# Nanobody variants against a GreA/GreB family elongation factor

The target is a GreA/GreB family elongation factor from Catalimonadaceae.

Target sequence: MSKKIVVTERDYDLISKFVNYNPHNLSSYSYSRLVEELKEANIVSGDKIPEGVIGLNSEVTLYENTLGKEIKITLVVPSKVNPKNNKISIFSPLGVALIGYHEGDSVEWEVHGTVRQYKVLQVINSGHKE

Starting nanobody, numbered sequentially along the chain: QVQLVESGGGLVQAGGSLRLSCAASERTLGNYAIGWFRQAPGKEREFVAAINWRGGSTDYADSVKGRFTISRDNNKNTISLQMNSLKPEDTAVYYCAAGDADYVYSNEVLYYHWGQGTQVTVSS

Backbone model:
């Protein structure tokens, strides 16, 4: 039984529109899994992402099991991608794999035809104003 | 499943040149960004250069800028790494790797398919 992802109404709408208009950007496996996860998603009201949940603008520290390496990334809209600062598209294969998961989760996802396993070590959803 | 094969490694004197190639088993590398990484004995694997297949964007490690050039060969479905002005510290096993097609990244975690590597040895 897959773990239910948690998304805000805004992120749900954004991801759903992407899936509907851009199916070519995802493998058949990733597309099917994303569709199923969105059907089962726990949708929280409002635009503010819950603490520890991965969504748009989250800063995420991951451990990737195959290489045994950590990486810190920030999930952004495509127009704000910055490879030098590890700002990756929320709609990239890695971004799609992480959306709606929580700090402490283990995530198994197909990326470029290979199943990869990540441990979500830390999620920072800062940037909310005082 | 892409399988990647490196070629062009060998022994060369300092100041010399080598050209490495990365070929894919699939029909095209157009679905991937291609990066070159290297690992010297006793050291961590490090980024060398990457190219985005579609956009032509490139990036280089500071240690190789001006000496190495990454390019694609549309006629042969290959990515090449031209290595000029080689130094003994360039001695390593060189790997090509494939990752997300739209961007060039320097972090190995963002590359999902790896070749077996080709040895480059630069003698003094």
């Amino acid at each position: 039984m897959s773990k239910k992802i948690v998304v805000t109404e805004r992120d749900y709408d954004l991801i759903s529109k992407f899936v509907n208009y851009n199916p070519h950007n995802l493998s058949s496996y990733s597309y099917s899994r994303l569709v199923e996860e969105l059907k089962e998603a726990n949708i929280v009201s409002g635009d503010k992402i819950p603490e520890g949940v991965i969504g748009l603008n989250s800063e995420v520290t991951l451990y990737e099991n195959t290489l045994g390496k950590e990486i810190k990334i920030t999930l952004v809209v495509p127009s704000k991608v910055n490879p030098k600062n590890n700002k990756i598209s929320i709609f990239s294969p890695l971004g799609v794999a992480l959306i709606g998961y929580h700090e402490g989760d283990s995530v198994e996802w197909e990326v470029h035809g290979t199943v990869r396993q990540y441990k979500v070590l830390q999620v920072i959803n800062s940037g909310h104003k005082e | 499943q892409v399988q990647l094969v490196e070629s062009g490694g060998g022994l060369v004197q300092a100041g010399g040149s080598l050209r490495l190639s990365c070929a894919a088993s699939e029909r095209t590398l157009g679905n991937y960004a291609i990066g070159w990484f290297r690992q010297a004995p006793g050291k961590e694997r490090e980024f060398v250069a990457a190219i985005n297949w579609r956009g032509g964007s490139t990036d280089y490690a500071d240690s190789v800028k001006g000496r190495f050039t990454i390019s694609r060969d549309n006629n042969k479905n290959t990515i090449s790494l031209q290595m000029n002005s080689l130094k003994p510290e360039d001695t390593a096993v060189y790997y090509c790797a494939a990752g997300d097609a739209d961007y060039v990244y320097s972090n190995e975690v963002l590359y999902y398919h790896w070749g077996q590597g080709t040895q480059v040895t630069v003698s003094s």

Every structure and binding outcome described here is a computational prediction, not a measurement.

## Phe103 and Leu109

This variant has phenylalanine in place of Tyr103 and leucine in place of Val109, both in the nanobody's CDR3. The predicted effect is strongly negative. In the starting design, Tyr103 rests on the target's Val81 and Pro83, while Val109 lies against its Glu64, Leu67 and Ile71. Removing a hydroxyl and lengthening a side chain seem mild changes, yet no reliable binding pose emerges.

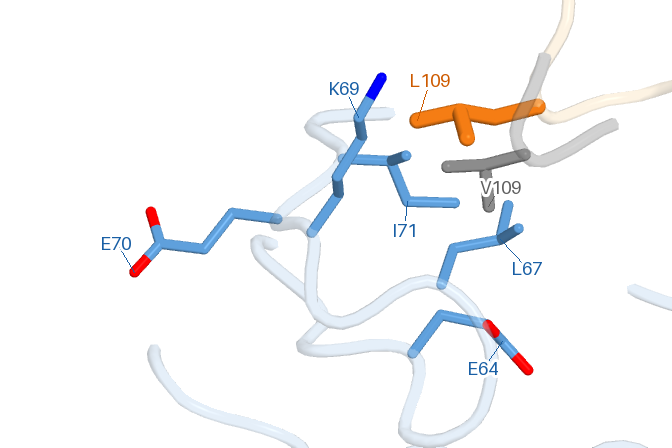
Leucine in place of Val109 near the target's Glu64, Leu67 and Ile71, with the old side chain gray, the new one orange and target residues blue. Dashes in these pictures mark polar contacts in a single prediction; only those that persist from model to model count as bonds in the text.

## His100 and Met103

Histidine in place of Asp100 and methionine in place of Tyr103 are predicted to weaken binding greatly. Asp100, in CDR3, originally sits against Pro93 in a target helix. The pair removes a negative charge there and exchanges the flat ring at 103 for a flexible chain. The model cannot place this variant confidently, so the cause stays open.

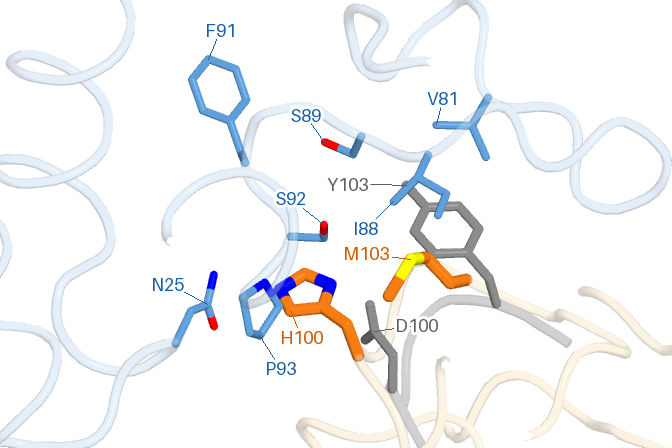
Histidine in place of Asp100 and methionine in place of Tyr103, with the target's Val81 and Pro93.

## Asp107 and Ile110

With aspartate in place of Asn107 and isoleucine in place of Leu110, the variant is heavily disfavored by the calculation. Both original CDR3 residues lean on Ile71 in a target strand. One replacement adds charge and the other moves a branch closer to the backbone, but without a dependable pose their effects cannot be separated.

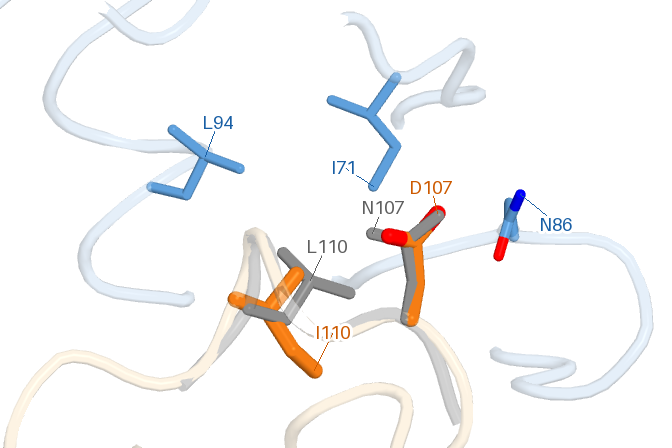
Aspartate in place of Asn107 and isoleucine in place of Leu110, overlaid on the earlier pose near the target's Ile71.

## Phe107 and Arg111

Phenylalanine in place of Asn107, together with arginine in place of Tyr111, has a large negative predicted effect. Asn107 contacts the target's Ile71, and CDR3's Tyr111 only grazes its Arg116. The new complex is too uncertain to interpret, though a positive charge near Arg116 or a bulky ring beside Ile71 could be unwelcome.

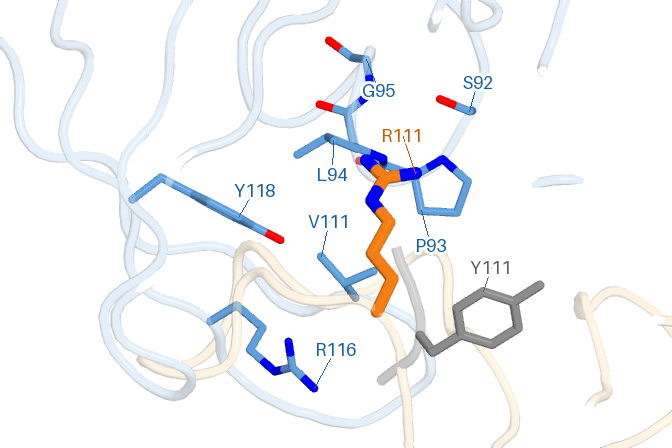
Arginine in place of Tyr111, overlaid on the earlier pose near the target's Leu94 and Arg116.

## Trp32 and Leu111

Here the nanobody has tryptophan in place of Tyr32 and leucine in place of Tyr111, which is predicted to weaken binding sharply. Tyr32, in CDR1, lies against His112 in a target loop. The variant enlarges that ring and removes the one that brushes the target's Arg116. No trustworthy pose shows which matters.

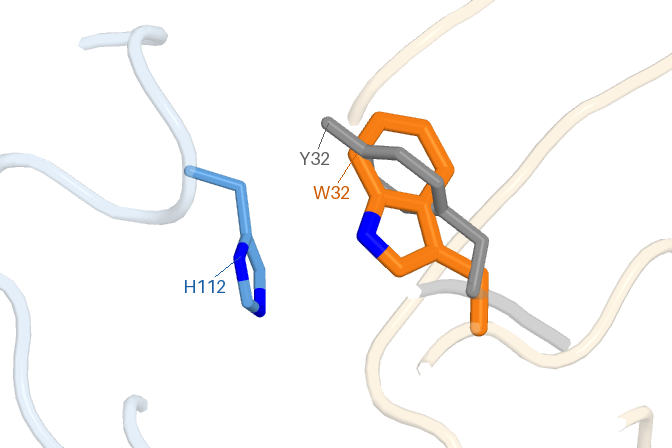
Tryptophan in place of Tyr32 beside the target's His112.

## Phe103 and Lys110

Phenylalanine in place of Tyr103 and lysine in place of Leu110 are strongly disfavored by the calculation. The binding arrangement becomes uncertain. Lysine would bring a charge to where leucine meets the target's nonpolar Ile71, a plausible cost, but the ring over the target's Val81 and Pro83 also loses its hydroxyl.

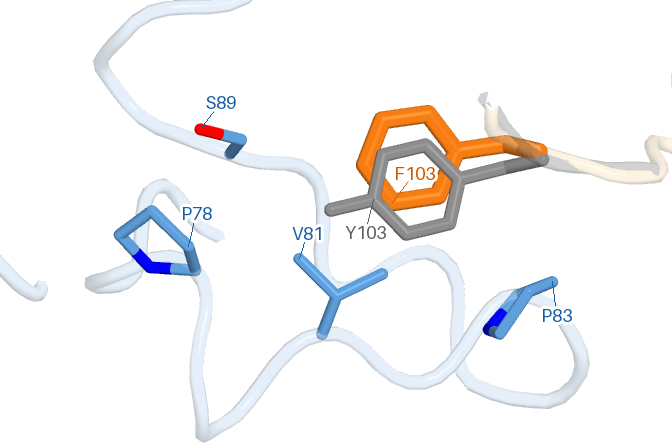
Phenylalanine in place of Tyr103, overlaid on the earlier pose near the target's Val81 and Pro83.

## Arg32 and Gln110

For arginine in place of Tyr32 and glutamine in place of Leu110, the predicted effect is very negative. A charged chain replaces the ring against the target's His112, and a polar amide replaces the hydrocarbon against its Ile71. Both may make poorer packing partners, although the model offers no firm pose to check.

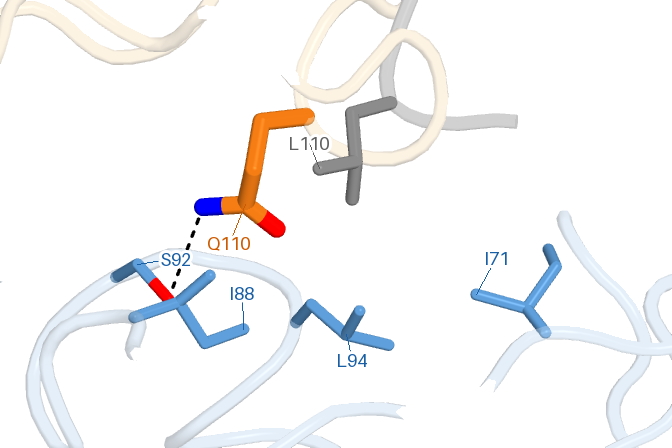
Glutamine in place of Leu110 among the target's Ile71, Ile88 and Leu94.

## Leu103 and Ser107

Leucine in place of Tyr103, combined with serine in place of Asn107, is predicted to weaken binding substantially. Both side chains shrink, so they may cover less of the target's Val81, Pro83 and Ile71. That remains a guess, since the variant cannot be positioned reliably.

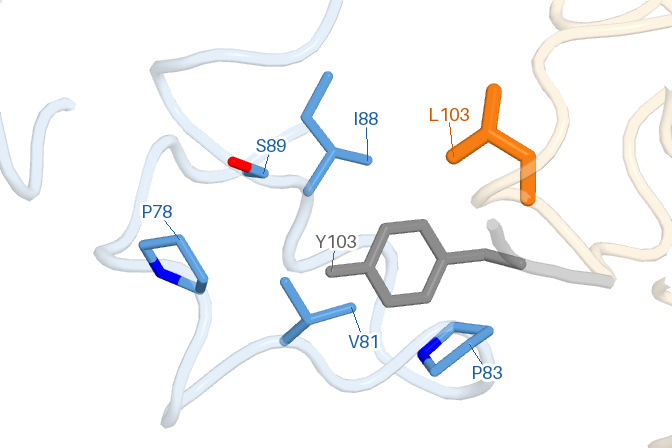
Leucine in place of Tyr103, overlaid on the earlier pose near the target's Val81 and Pro83.

## Tyr110 and Trp112

The variant with tyrosine in place of Leu110 and tryptophan in place of Tyr112 is disfavored by a wide margin in the calculation. Leu110 meets the target's Ile71, and CDR3's Tyr112 fits against its Val111, His112 and Arg116. Enlarging both might crowd the interface, but no credible pose confirms this. The starting design is still the running best.

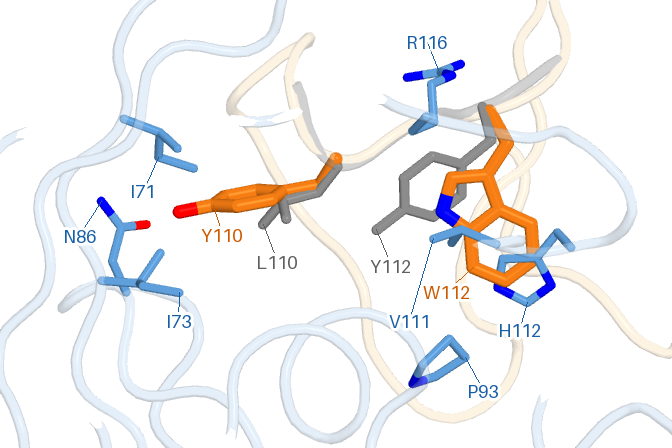
Tyrosine in place of Leu110 and tryptophan in place of Tyr112, overlaid on the earlier pose near the target's Ile71, Val111, His112 and Arg116.

## Asp107 and Trp111

Aspartate in place of Asn107 and tryptophan in place of Tyr111 are predicted to strengthen binding. Aspartate, close to asparagine in shape, keeps the contact with the target's Ile71. Where Tyr111 only grazes the target's Arg116, Trp111 makes a hydrogen bond to it through the backbone. The larger ring may help position the loop, although neither replacement is tested alone. Both are carried forward, and this variant becomes the running best.

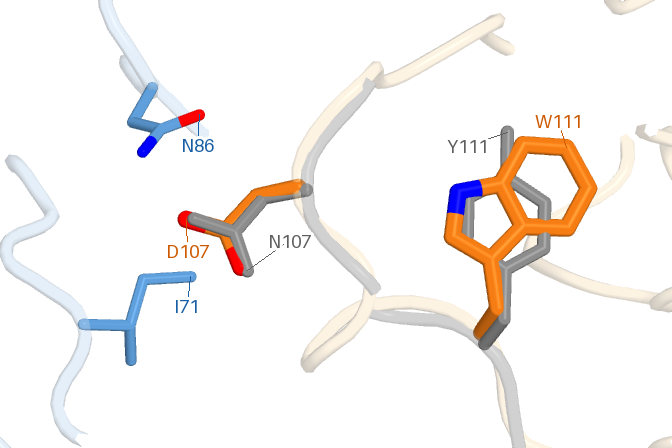
Aspartate in place of Asn107 and tryptophan in place of Tyr111, with the target's Ile71 and Asn86.

## His103 and Phe105

With histidine in place of Tyr103 and phenylalanine in place of Tyr105, the predicted effect is strongly negative relative to the new running best. Phe105, in CDR3, preserves tyrosine's contacts with the target's Pro83 and Ile88. The smaller, more polar His103 keeps the target's Val81 but loses Pro83. Elsewhere, the nanobody's His113 loses its hydrogen bond to the backbone of the target's His112, suggesting a wider shift in CDR3.

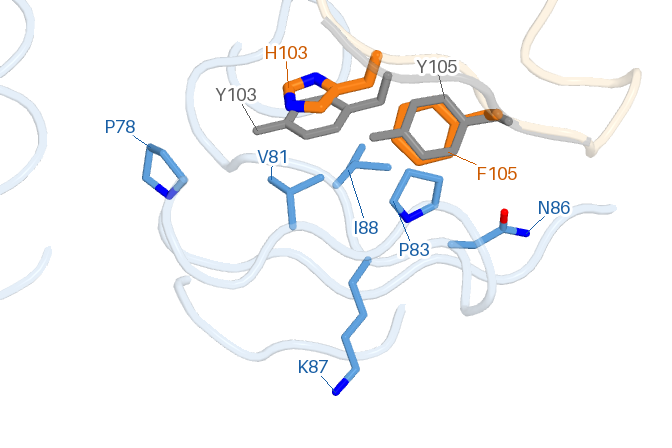
Histidine in place of Tyr103 and phenylalanine in place of Tyr105, with the target's Val81, Pro83 and Ile88.

## Gly103 and Phe110

Glycine in place of Tyr103 and phenylalanine in place of Leu110 are disfavored by the calculation. Having no side chain, glycine gives up the target's Val81 and scarcely reaches Pro83. Phe110 retains the target's Ile71 and extends to Asn86 and Ile88, while the nanobody's Glu108 stops packing against the target's Lys69. The added contacts apparently do not offset the losses.

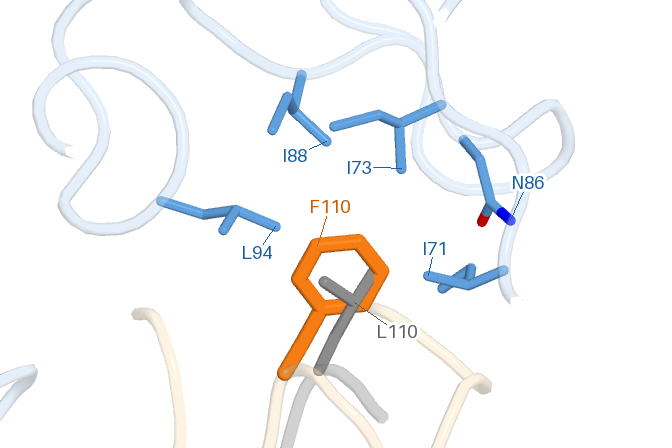
Phenylalanine in place of Leu110 among the target's Ile71, Asn86 and Ile88.

## Phe103 and Tyr111

This variant has phenylalanine in place of Tyr103 and tyrosine in place of Trp111, and is predicted to weaken binding greatly. Phe103 still rests on the target's Val81 and Pro83, so its contacts explain little. Restoring Tyr111 reduces the backbone hydrogen bond with the target's Arg116 to a glancing touch. This fits a useful role for tryptophan, though the missing hydroxyl at 103 may also count.

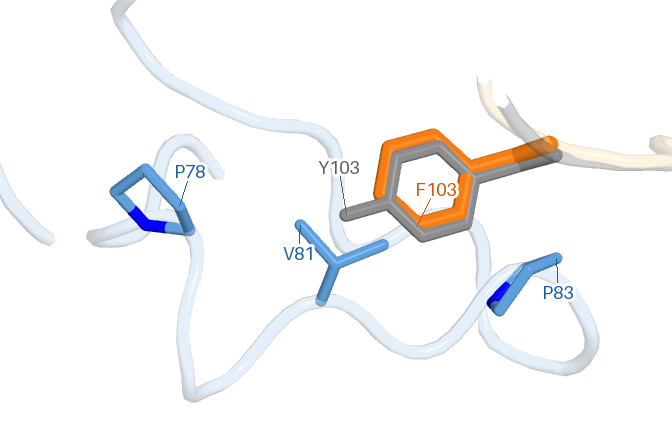
Phenylalanine in place of Tyr103 near the target's Pro78, Val81 and Pro83.

## Leu103 and Trp112

Leucine in place of Tyr103 plus tryptophan in place of Tyr112 gives a large negative predicted effect. The pair alters the ring on the target's Val81 and Pro83 and the one on its Val111, His112 and Arg116. No dependable pose results, as happens with each replacement in its earlier pairing.

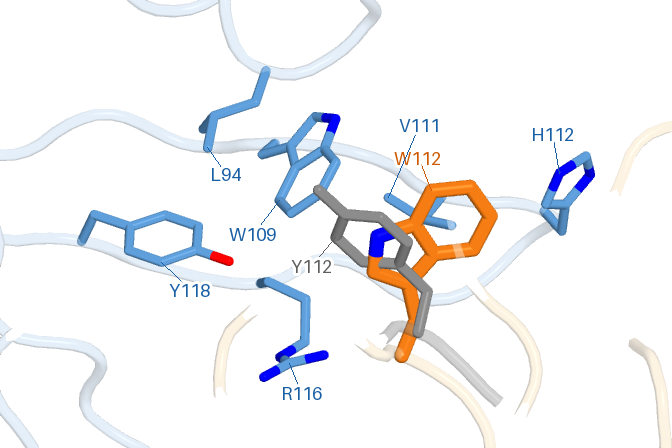
Tryptophan in place of Tyr112 near the target's Val111, His112 and Arg116.

## Asn112 and Trp113

Asparagine in place of Tyr112 and tryptophan in place of His113 are heavily disfavored by the calculation. In the running best, both CDR3 residues lie against the target's His112, and His113 also hydrogen-bonds to its backbone. Shrinking one and enlarging the other may spoil that fit, but the new pose is too uncertain to tell.

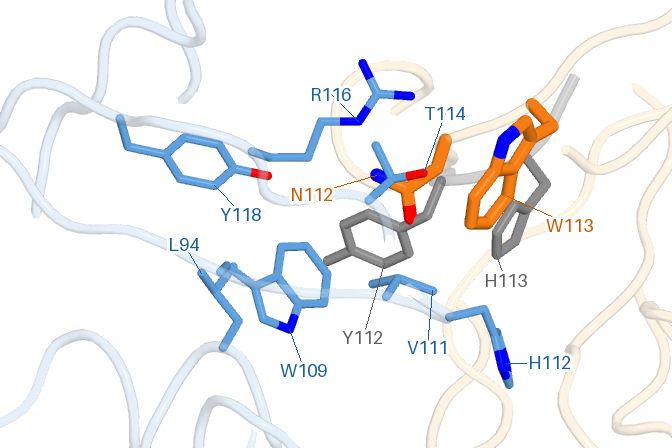
Asparagine in place of Tyr112 and tryptophan in place of His113, with the target's Val111, His112 and Arg116.

## Tyr104 and Ser112

Tyrosine in place of Val104, with serine in place of Tyr112, is predicted to weaken binding sharply. Val104, in CDR3, has only marginal contact with the target's Pro83. Serine is probably too small to span the target's Val111, His112 and Arg116, though with no reliable pose, the added bulk at 104 cannot be excluded as a cause.

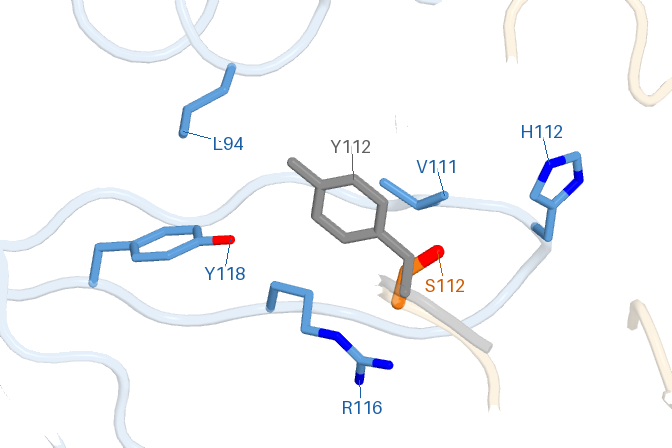
Serine in place of Tyr112 near the target's Val111, His112 and Arg116.

## Lys101 and Phe105

For lysine in place of Ala101 and phenylalanine in place of Tyr105, the predicted effect is positive. CDR3 position 101 has no consistent target contact before or after. Phe105 keeps tyrosine's contacts with the target's Pro83 and Ile88, nonpolar partners that suit a plain ring. The contacts do not explain the gain, but they suggest that the earlier loss with Phe105 owes more to its partner, His103. Both replacements are kept.

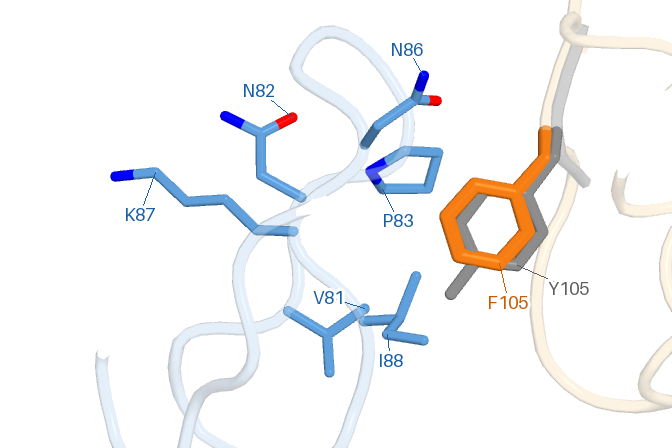
Phenylalanine in place of Tyr105 beside the target's Pro83 and Ile88.

## The resulting design

The overall best combines Lys101, Phe105, Asp107 and Trp111. It is strongly favored over the starting design by the calculation, and its interface is predicted with confidence.

Final sequence: QVQLVESGGGLVQAGGSLRLSCAASERTLGNYAIGWFRQAPGKEREFVAAINWRGGSTDYADSVKGRFTISRDNNKNTISLQMNSLKPEDTAVYYCAAGDKDYVFSDEVLWYHWGQGTQVTVSS

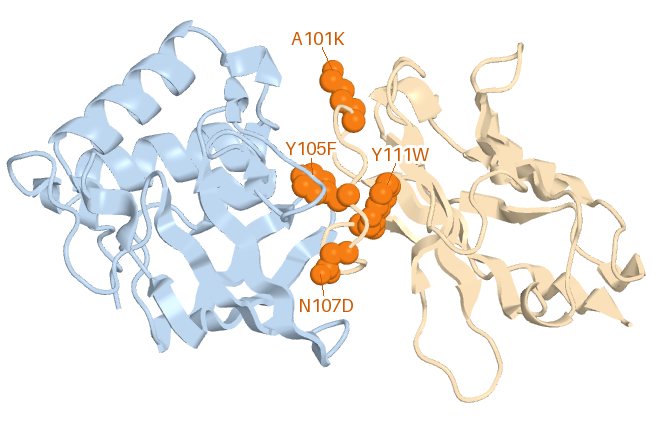
The whole final complex, with the target pale blue, the nanobody pale orange and side chains that differ from the start as orange spheres.

## What this target wants from a binder

The predictions favor a CDR3 that covers the target's nonpolar residues with closely fitting side chains. In the final model, Tyr103 rests on the target's Val81, and Phe105 on its Pro83 and Ile88. Asp107, Val109 and Leu110 gather around the target's Ile71, suggesting a preference for compact side chains there.

Around the target's His112, the model favors rings and hydrogen bonding. The nanobody's Tyr32, Tyr112 and His113 pack against it, and Asp100 and His113 form hydrogen bonds with it. Tyr112 also covers the target's Val111 and Arg116. The backbone hydrogen bond to Arg116 comes from Tyr112 in this model, so any benefit of Trp111 may be indirect.

Acidic side chains suit the target's lysines: the nanobody's framework Glu44 and CDR3 Glu108 form salt bridges with Lys69, and CDR2's Asp59 pairs with Lys84.

The predictions argue against disturbing Tyr103, Leu110 or Tyr112, since every variant that changes one is disfavored, even with a similar side chain. The fewer variants at Tyr32, Asp100, Val109 and His113 point the same way. All replacements come in pairs, so these preferences are inferences. The computed gains come from keeping those residues, preserving shape at 105 and 107, and changing 101 and 111, where direct contact starts out minimal.